Target, a DUF3658 domain-containing protein from Clostridium: MDFERYSSLMALWEKLKRENSNIRVYEDNQVKSAHIDYFDDMILCYTCKKFMHSVRIIGEVIGKAESYVSDTFIFWRVTELIRNGKISCRGNLGLMRELEIKKNNR

Starting antibody Fv, with heavy (HC) and light (LC) chains each numbered sequentially: VH: EVQLVQSGAEVKKPGESLKISCKGSGYSIEDYAMGWVRQMPGEGLEWLGIIWPEEDDTKYSPSFQGQVTISVDKSINTAYLHWSSLKASDTAMYFCARADGDALTGGGYYNYLGPWGQGTLVTVSS VL: EIQMTQSPSTLSASVGDRVTITCRASQSIISHLAWYQQKPGKAPKLLIYKASNLASGVPSRFSASGSGTEFTLTISGLQPDDFATYYCQQYFSTKWAFGQGTKVEIK

All structures and outcomes were computed rather than measured, so every statement about binding is a prediction drawn from a modeled interface.

## Variant 1

HC D31S + HC L104R + LC F92E, in CDR-H1, CDR-H3 and CDR-L3 respectively, ranked lower than the starting design. Neither antibody settled into a reliable pose, so no contacts could explain the difference. The starting design remained the reference.

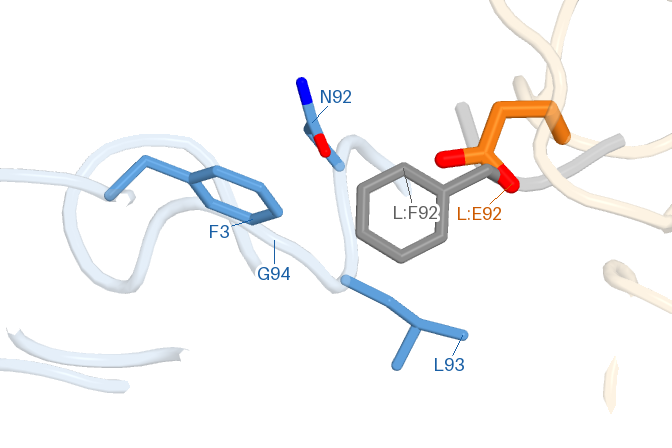
LC F92E is shown with target F3, N92, L93 and G94, with the old side chain in gray, the new one in orange and target residues in blue. The close-ups each come from a single predicted structure, whose polar contacts are dashed; the text counts only contacts that most of the models share.

## Variant 2

LC H32Y, in CDR-L1, outperformed the reference in silico. A well-defined pose emerged, with the tyrosine resting against target L93. Its larger, less polar ring plausibly suited this hydrophobic loop residue better than histidine had. The variant became the reference.

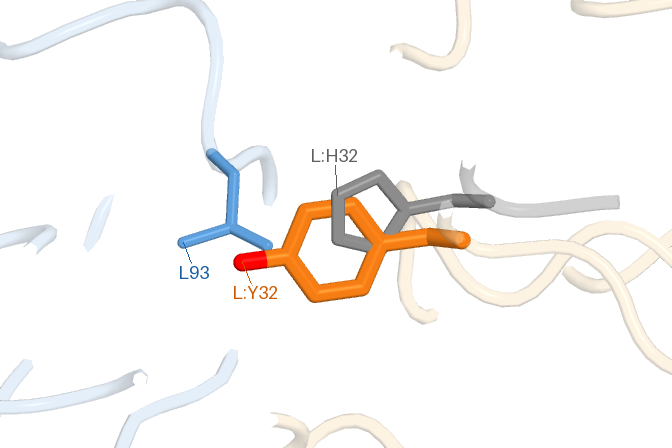
LC H32Y is shown with target L93.

## Variant 3

HC Y110F + LC S28P + LC F92Y produced a predicted loss, and the pose became uncertain. In the reference, HC Y110 (CDR-H3) had packed against target strand residues C89 and R90 and hydrogen-bonded to the R90 backbone. LC S28 (CDR-L1) had touched target F3, while LC F92 had contacted target F3, L93 and G94. Removing one hydroxyl, adding another and constraining a loop with proline could each have mattered, but the effects were inseparable. None was kept.

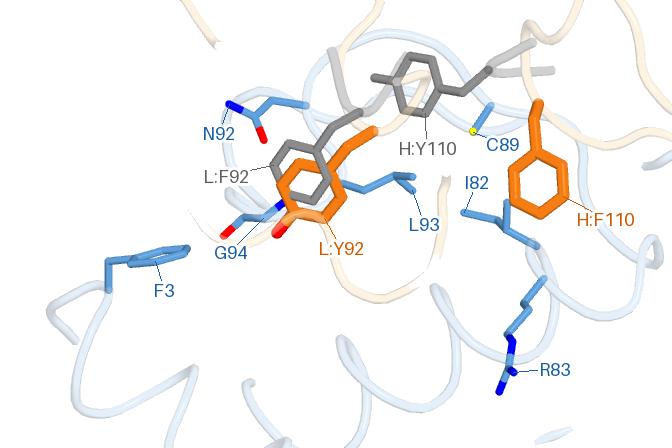
LC F92Y and HC Y110F are shown with target F3, I82, R83, C89, N92, L93 and G94.

## Variant 4

HC G106N, in CDR-H3, left the ranking essentially unchanged. Neither glycine nor asparagine made a persistent contact with the target, suggesting that the added amide had no partner within reach. The reference stood.

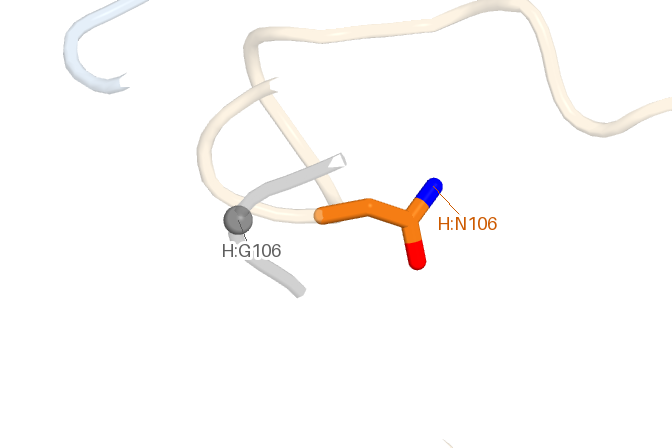
HC G106N is shown with the old binder laid onto the new pose and no target residue near enough to draw.

## Variant 5

LC T94V, in CDR-L3, was predicted to impair binding severely. Threonine had hydrogen-bonded to the backbone of target G91 through both its main chain and its side chain, whereas the valine variant could not be placed reliably. Valine resembles threonine in shape but has a methyl in place of the hydroxyl, so this target loop probably called for a polar partner. Threonine was retained.

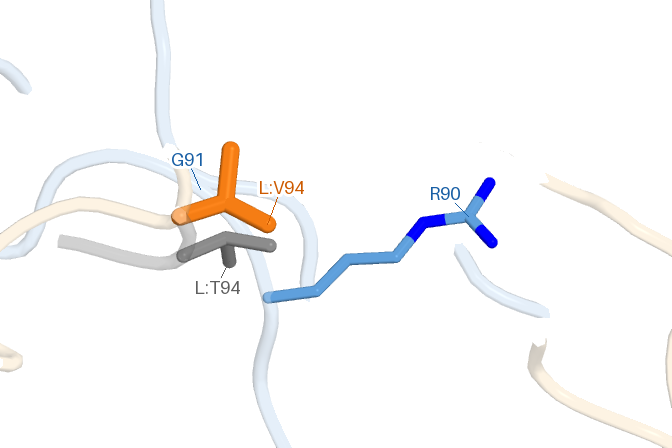
LC T94V is shown with target R90 and G91.

## Variant 6

HC Y110I ranked about level with the reference. Isoleucine preserved the packing against target C89 and R90 and reached G91, but gave up the hydrogen bond to the R90 backbone. Neighboring HC Y109 also lost contact with target S88. A bulky aliphatic residue evidently served about as well as tyrosine here, suggesting that the hydrogen bond was dispensable. The substitution was not adopted.

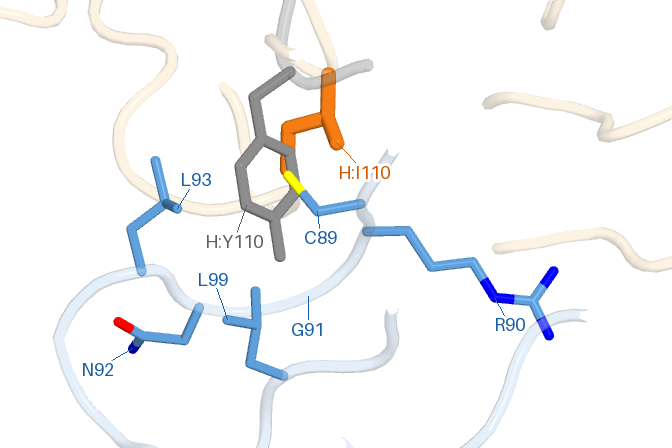
HC Y110I is shown with target C89, R90, G91, N92, L93 and L99.

## Variant 7

LC F92M yielded a predicted gain. Like phenylalanine, methionine packed against target L93 and G94 and shared a main-chain hydrogen bond with L93, but it contacted N92 in place of F3. The pose shifted, letting HC Y32 and HC E54 hydrogen-bond to target R106 and N105, respectively, and HC W52 meet target F51. Contacts of HC Y109 with target S88 and of LC I30 with target M10 disappeared. The flexible methionine may have allowed the heavy chain to seat more favorably. It was carried forward.

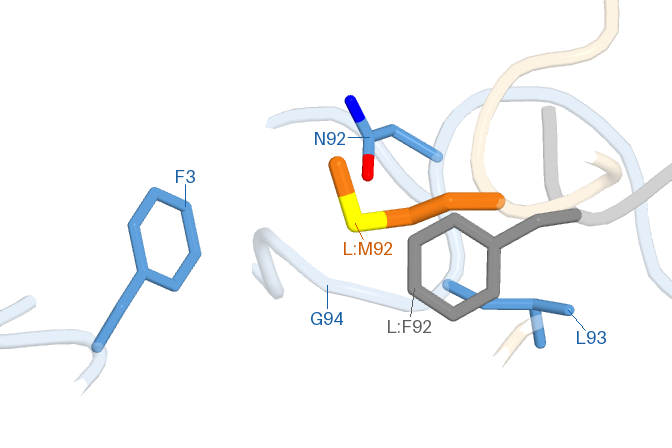
LC F92M is shown with target F3, N92, L93 and G94.

## Variant 8

LC T94D was predicted to improve binding. Aspartate maintained the main-chain and side-chain hydrogen bonds to target G91 and also packed against it. Elsewhere, HC D31 came to rest on target R106, and LC I30 regained target M10. A carboxylate is a good acceptor for a backbone NH, so together with the valine result, this pointed to the value of a short polar side chain. This design became the reference.

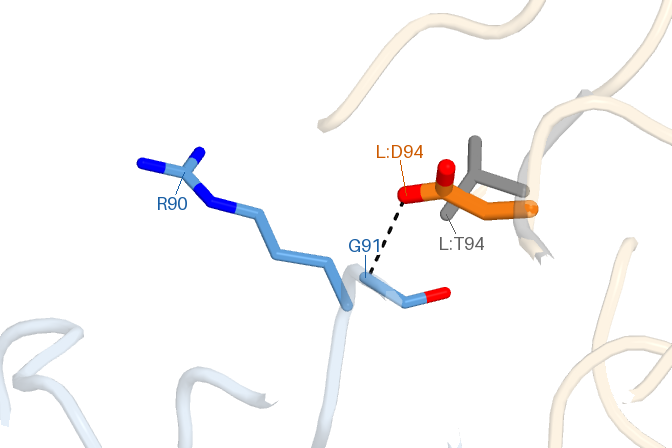
LC T94D is shown with target R90 and G91.

## Variant 9

HC W52Y + HC Y110P + LC M92Y underperformed markedly in silico, and the pose moved. At HC 52 (CDR-H2), the smaller ring still met target R90 but no longer F51. Proline at HC 110 contacted target L93 instead of C89. Tyrosine at LC 92 stayed on target L93 and G94 and added a hydrogen bond to the G94 backbone, but left F3 and N92. HC D31 also lost its hold on target R106, as did LC S28 on target F3. These scattered losses probably outweighed the new bond, though no single substitution could be blamed. All were discarded.

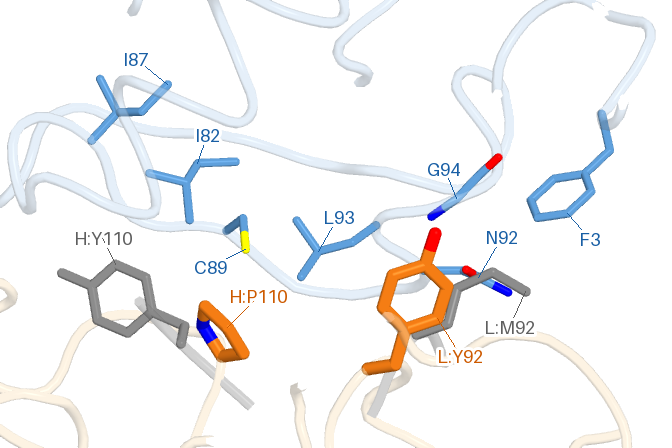
LC M92Y and HC Y110P are shown with target F3, I82, I87, C89, N92, L93 and G94.

## Variant 10

LC S28F made no appreciable difference to predicted binding. Serine had contacted target F3, and phenylalanine reached both F3 and E4. The extra surface may have been too peripheral to contribute. The reference was unchanged.

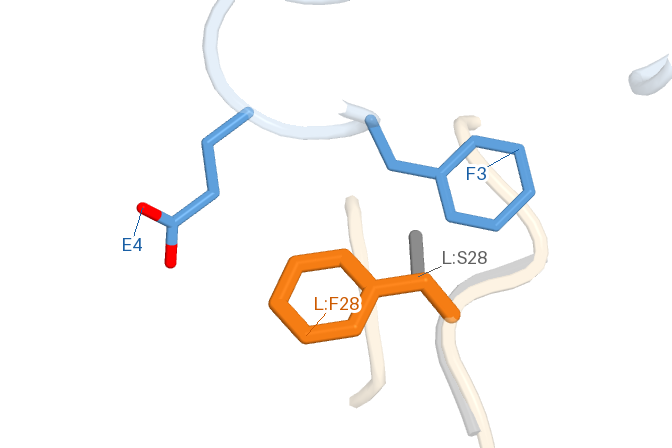
LC S28F is shown with target F3 and E4.

## Variant 11

HC E55W, in CDR-H2, caused a large predicted loss and left no dependable pose. Glutamate had packed against target F51 while forming a salt bridge with target K102. Tryptophan could not supply that charge, and its bulk may have been hard to accommodate despite the aromatic neighbor. Glutamate was kept.

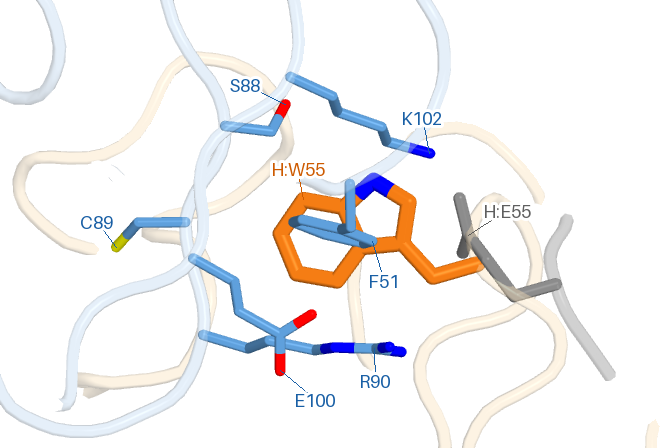
HC E55W is shown, laid onto the earlier design's pose, with target F51, S88, C89, R90, E100 and K102.

## Variant 12

LC I30R, in CDR-L1, ranked below the reference. Isoleucine had lain against F3, Y6 and M10 on the target's N-terminal helix. Arginine kept Y6 and M10 and hydrogen-bonded to the backbone of target L93, but lost F3. The salt bridge between LC K50 and target E14 also vanished, as did the packing of LC M92 against target N92. A charged side chain was probably a poor match for this hydrophobic helix face, and it was not retained.

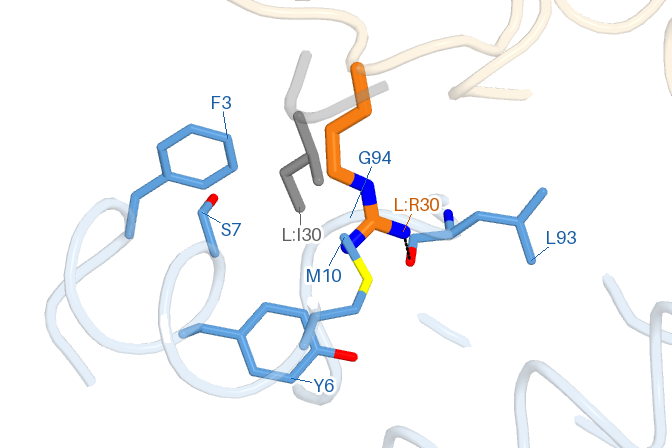
LC I30R is shown with target F3, Y6, S7, M10, L93 and G94.

## Variant 13

HC E55F + LC M92Y + LC S93D ranked far lower, with no trustworthy pose. The variant removed the charge that had paired with target K102 and replaced the methionine lying against target F3, N92 and G94. It also put an acid at LC 93, where serine had only grazed target G91 and N92. The result echoed HC E55W, although either LC substitution could have contributed. The reference stood.

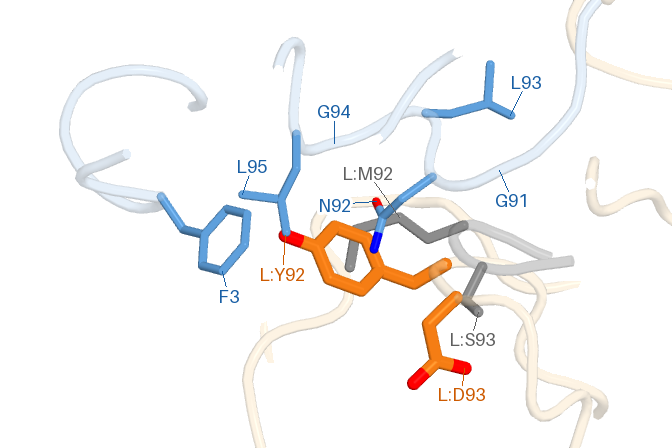
LC M92Y and LC S93D are shown, laid onto the earlier design's pose, with target F3, G91, N92, L93, G94 and L95.

## Variant 14

LC S28G + LC I30Y + LC K50R strongly outperformed the reference in silico. Tyrosine at LC 30 covered target F3, Y6 and M10, as isoleucine had, and extended to S7 and G94, spanning helix and loop. Glycine at LC 28 made only a glancing contact with target F3. At LC 50 (CDR-L2), arginine gave up the salt bridge to target E14 and packed against target R83 despite their like charges. The broader tyrosine contact was a plausible source of the gain, but no variant isolated it. All three substitutions were carried forward.

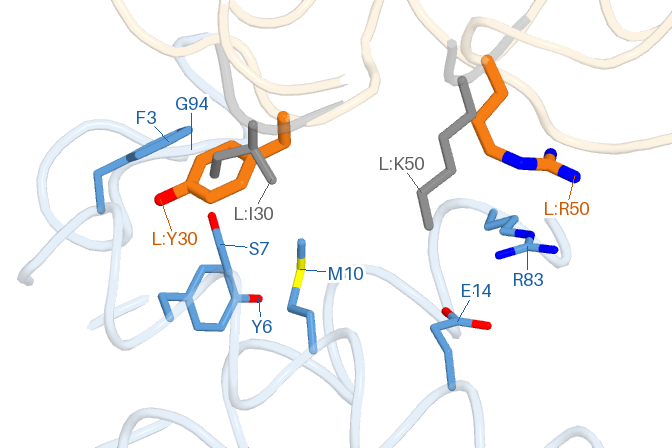
LC I30Y and LC K50R are shown with target F3, Y6, S7, M10, E14, R83 and G94.

## Variant 15

HC Y110N + LC G28Y + LC D94Q was predicted to weaken binding greatly. In the reference, HC Y110 had packed against target I82, R83, C89 and L93, whereas asparagine offered only a hydrogen bond to the backbone of target G91. Tyrosine at LC 28 met target F3, and glutamine at LC 94 preserved aspartate's contacts with G91. HC E54 lost its hydrogen bond to target N105. The vanished packing at HC 110 was the likeliest cause, though it was not tested alone. None of the substitutions was kept.

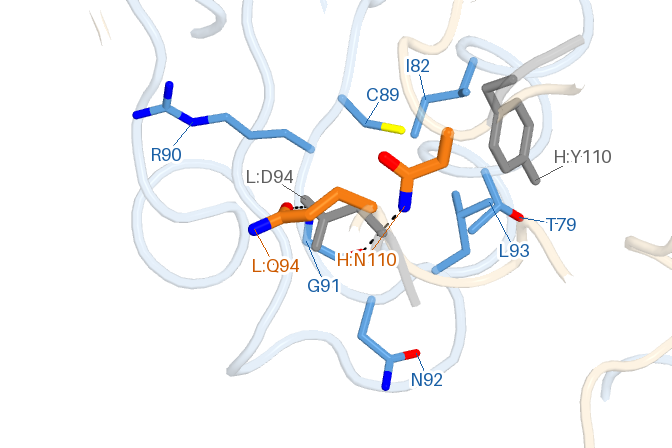
HC Y110N and LC D94Q are shown with target T79, I82, C89, R90, G91, N92 and L93.

## Final design and target preferences

Variant 14 was the best design overall and ranked far above the start, with a confidently modeled interface. It carried LC S28G + LC I30Y + LC H32Y + LC K50R + LC F92M + LC T94D.

Final sequence: VH: EVQLVQSGAEVKKPGESLKISCKGSGYSIEDYAMGWVRQMPGEGLEWLGIIWPEEDDTKYSPSFQGQVTISVDKSINTAYLHWSSLKASDTAMYFCARADGDALTGGGYYNYLGPWGQGTLVTVSS VL: EIQMTQSPSTLSASVGDRVTITCRASQGIYSYLAWYQQKPGKAPKLLIYRASNLASGVPSRFSASGSGTEFTLTISGLQPDDFATYYCQQYMSDKWAFGQGTKVEIK

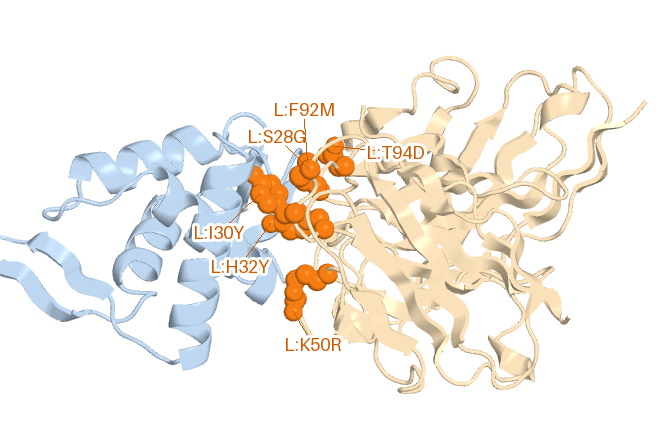
The whole final complex is shown with the target in pale blue, the binder in pale orange and side chains that differ from the start as orange spheres.

The predictions favored hydrophobic coverage of the target's N-terminal helix and the loop around L93. LC Y30 lay across the helix, LC Y32 met L93, and flexible LC M92 followed the loop while bonding to its backbone. A short polar residue at LC 94, preferably aspartate, suited target G91. HC 110 appeared to need hydrophobic bulk near target C89, while LC 28 and HC 106 tolerated the larger residues tried singly.

The target's basic residues were met largely by HC acids. HC E54 and HC E55 paired with K102, HC D57 with R90, and HC D100 and HC D102 with R106. Of these, only HC E55 was varied. HC W52 added packing against R90, and HC D31 and HC Y32 against R106.

The predictions disfavored valine at LC 94, arginine at LC 30 and an aromatic residue in place of the acid at HC 55. Tyrosine at LC 92 and proline or asparagine at HC 110 also warranted caution, although they appeared only in combinations that ranked lower.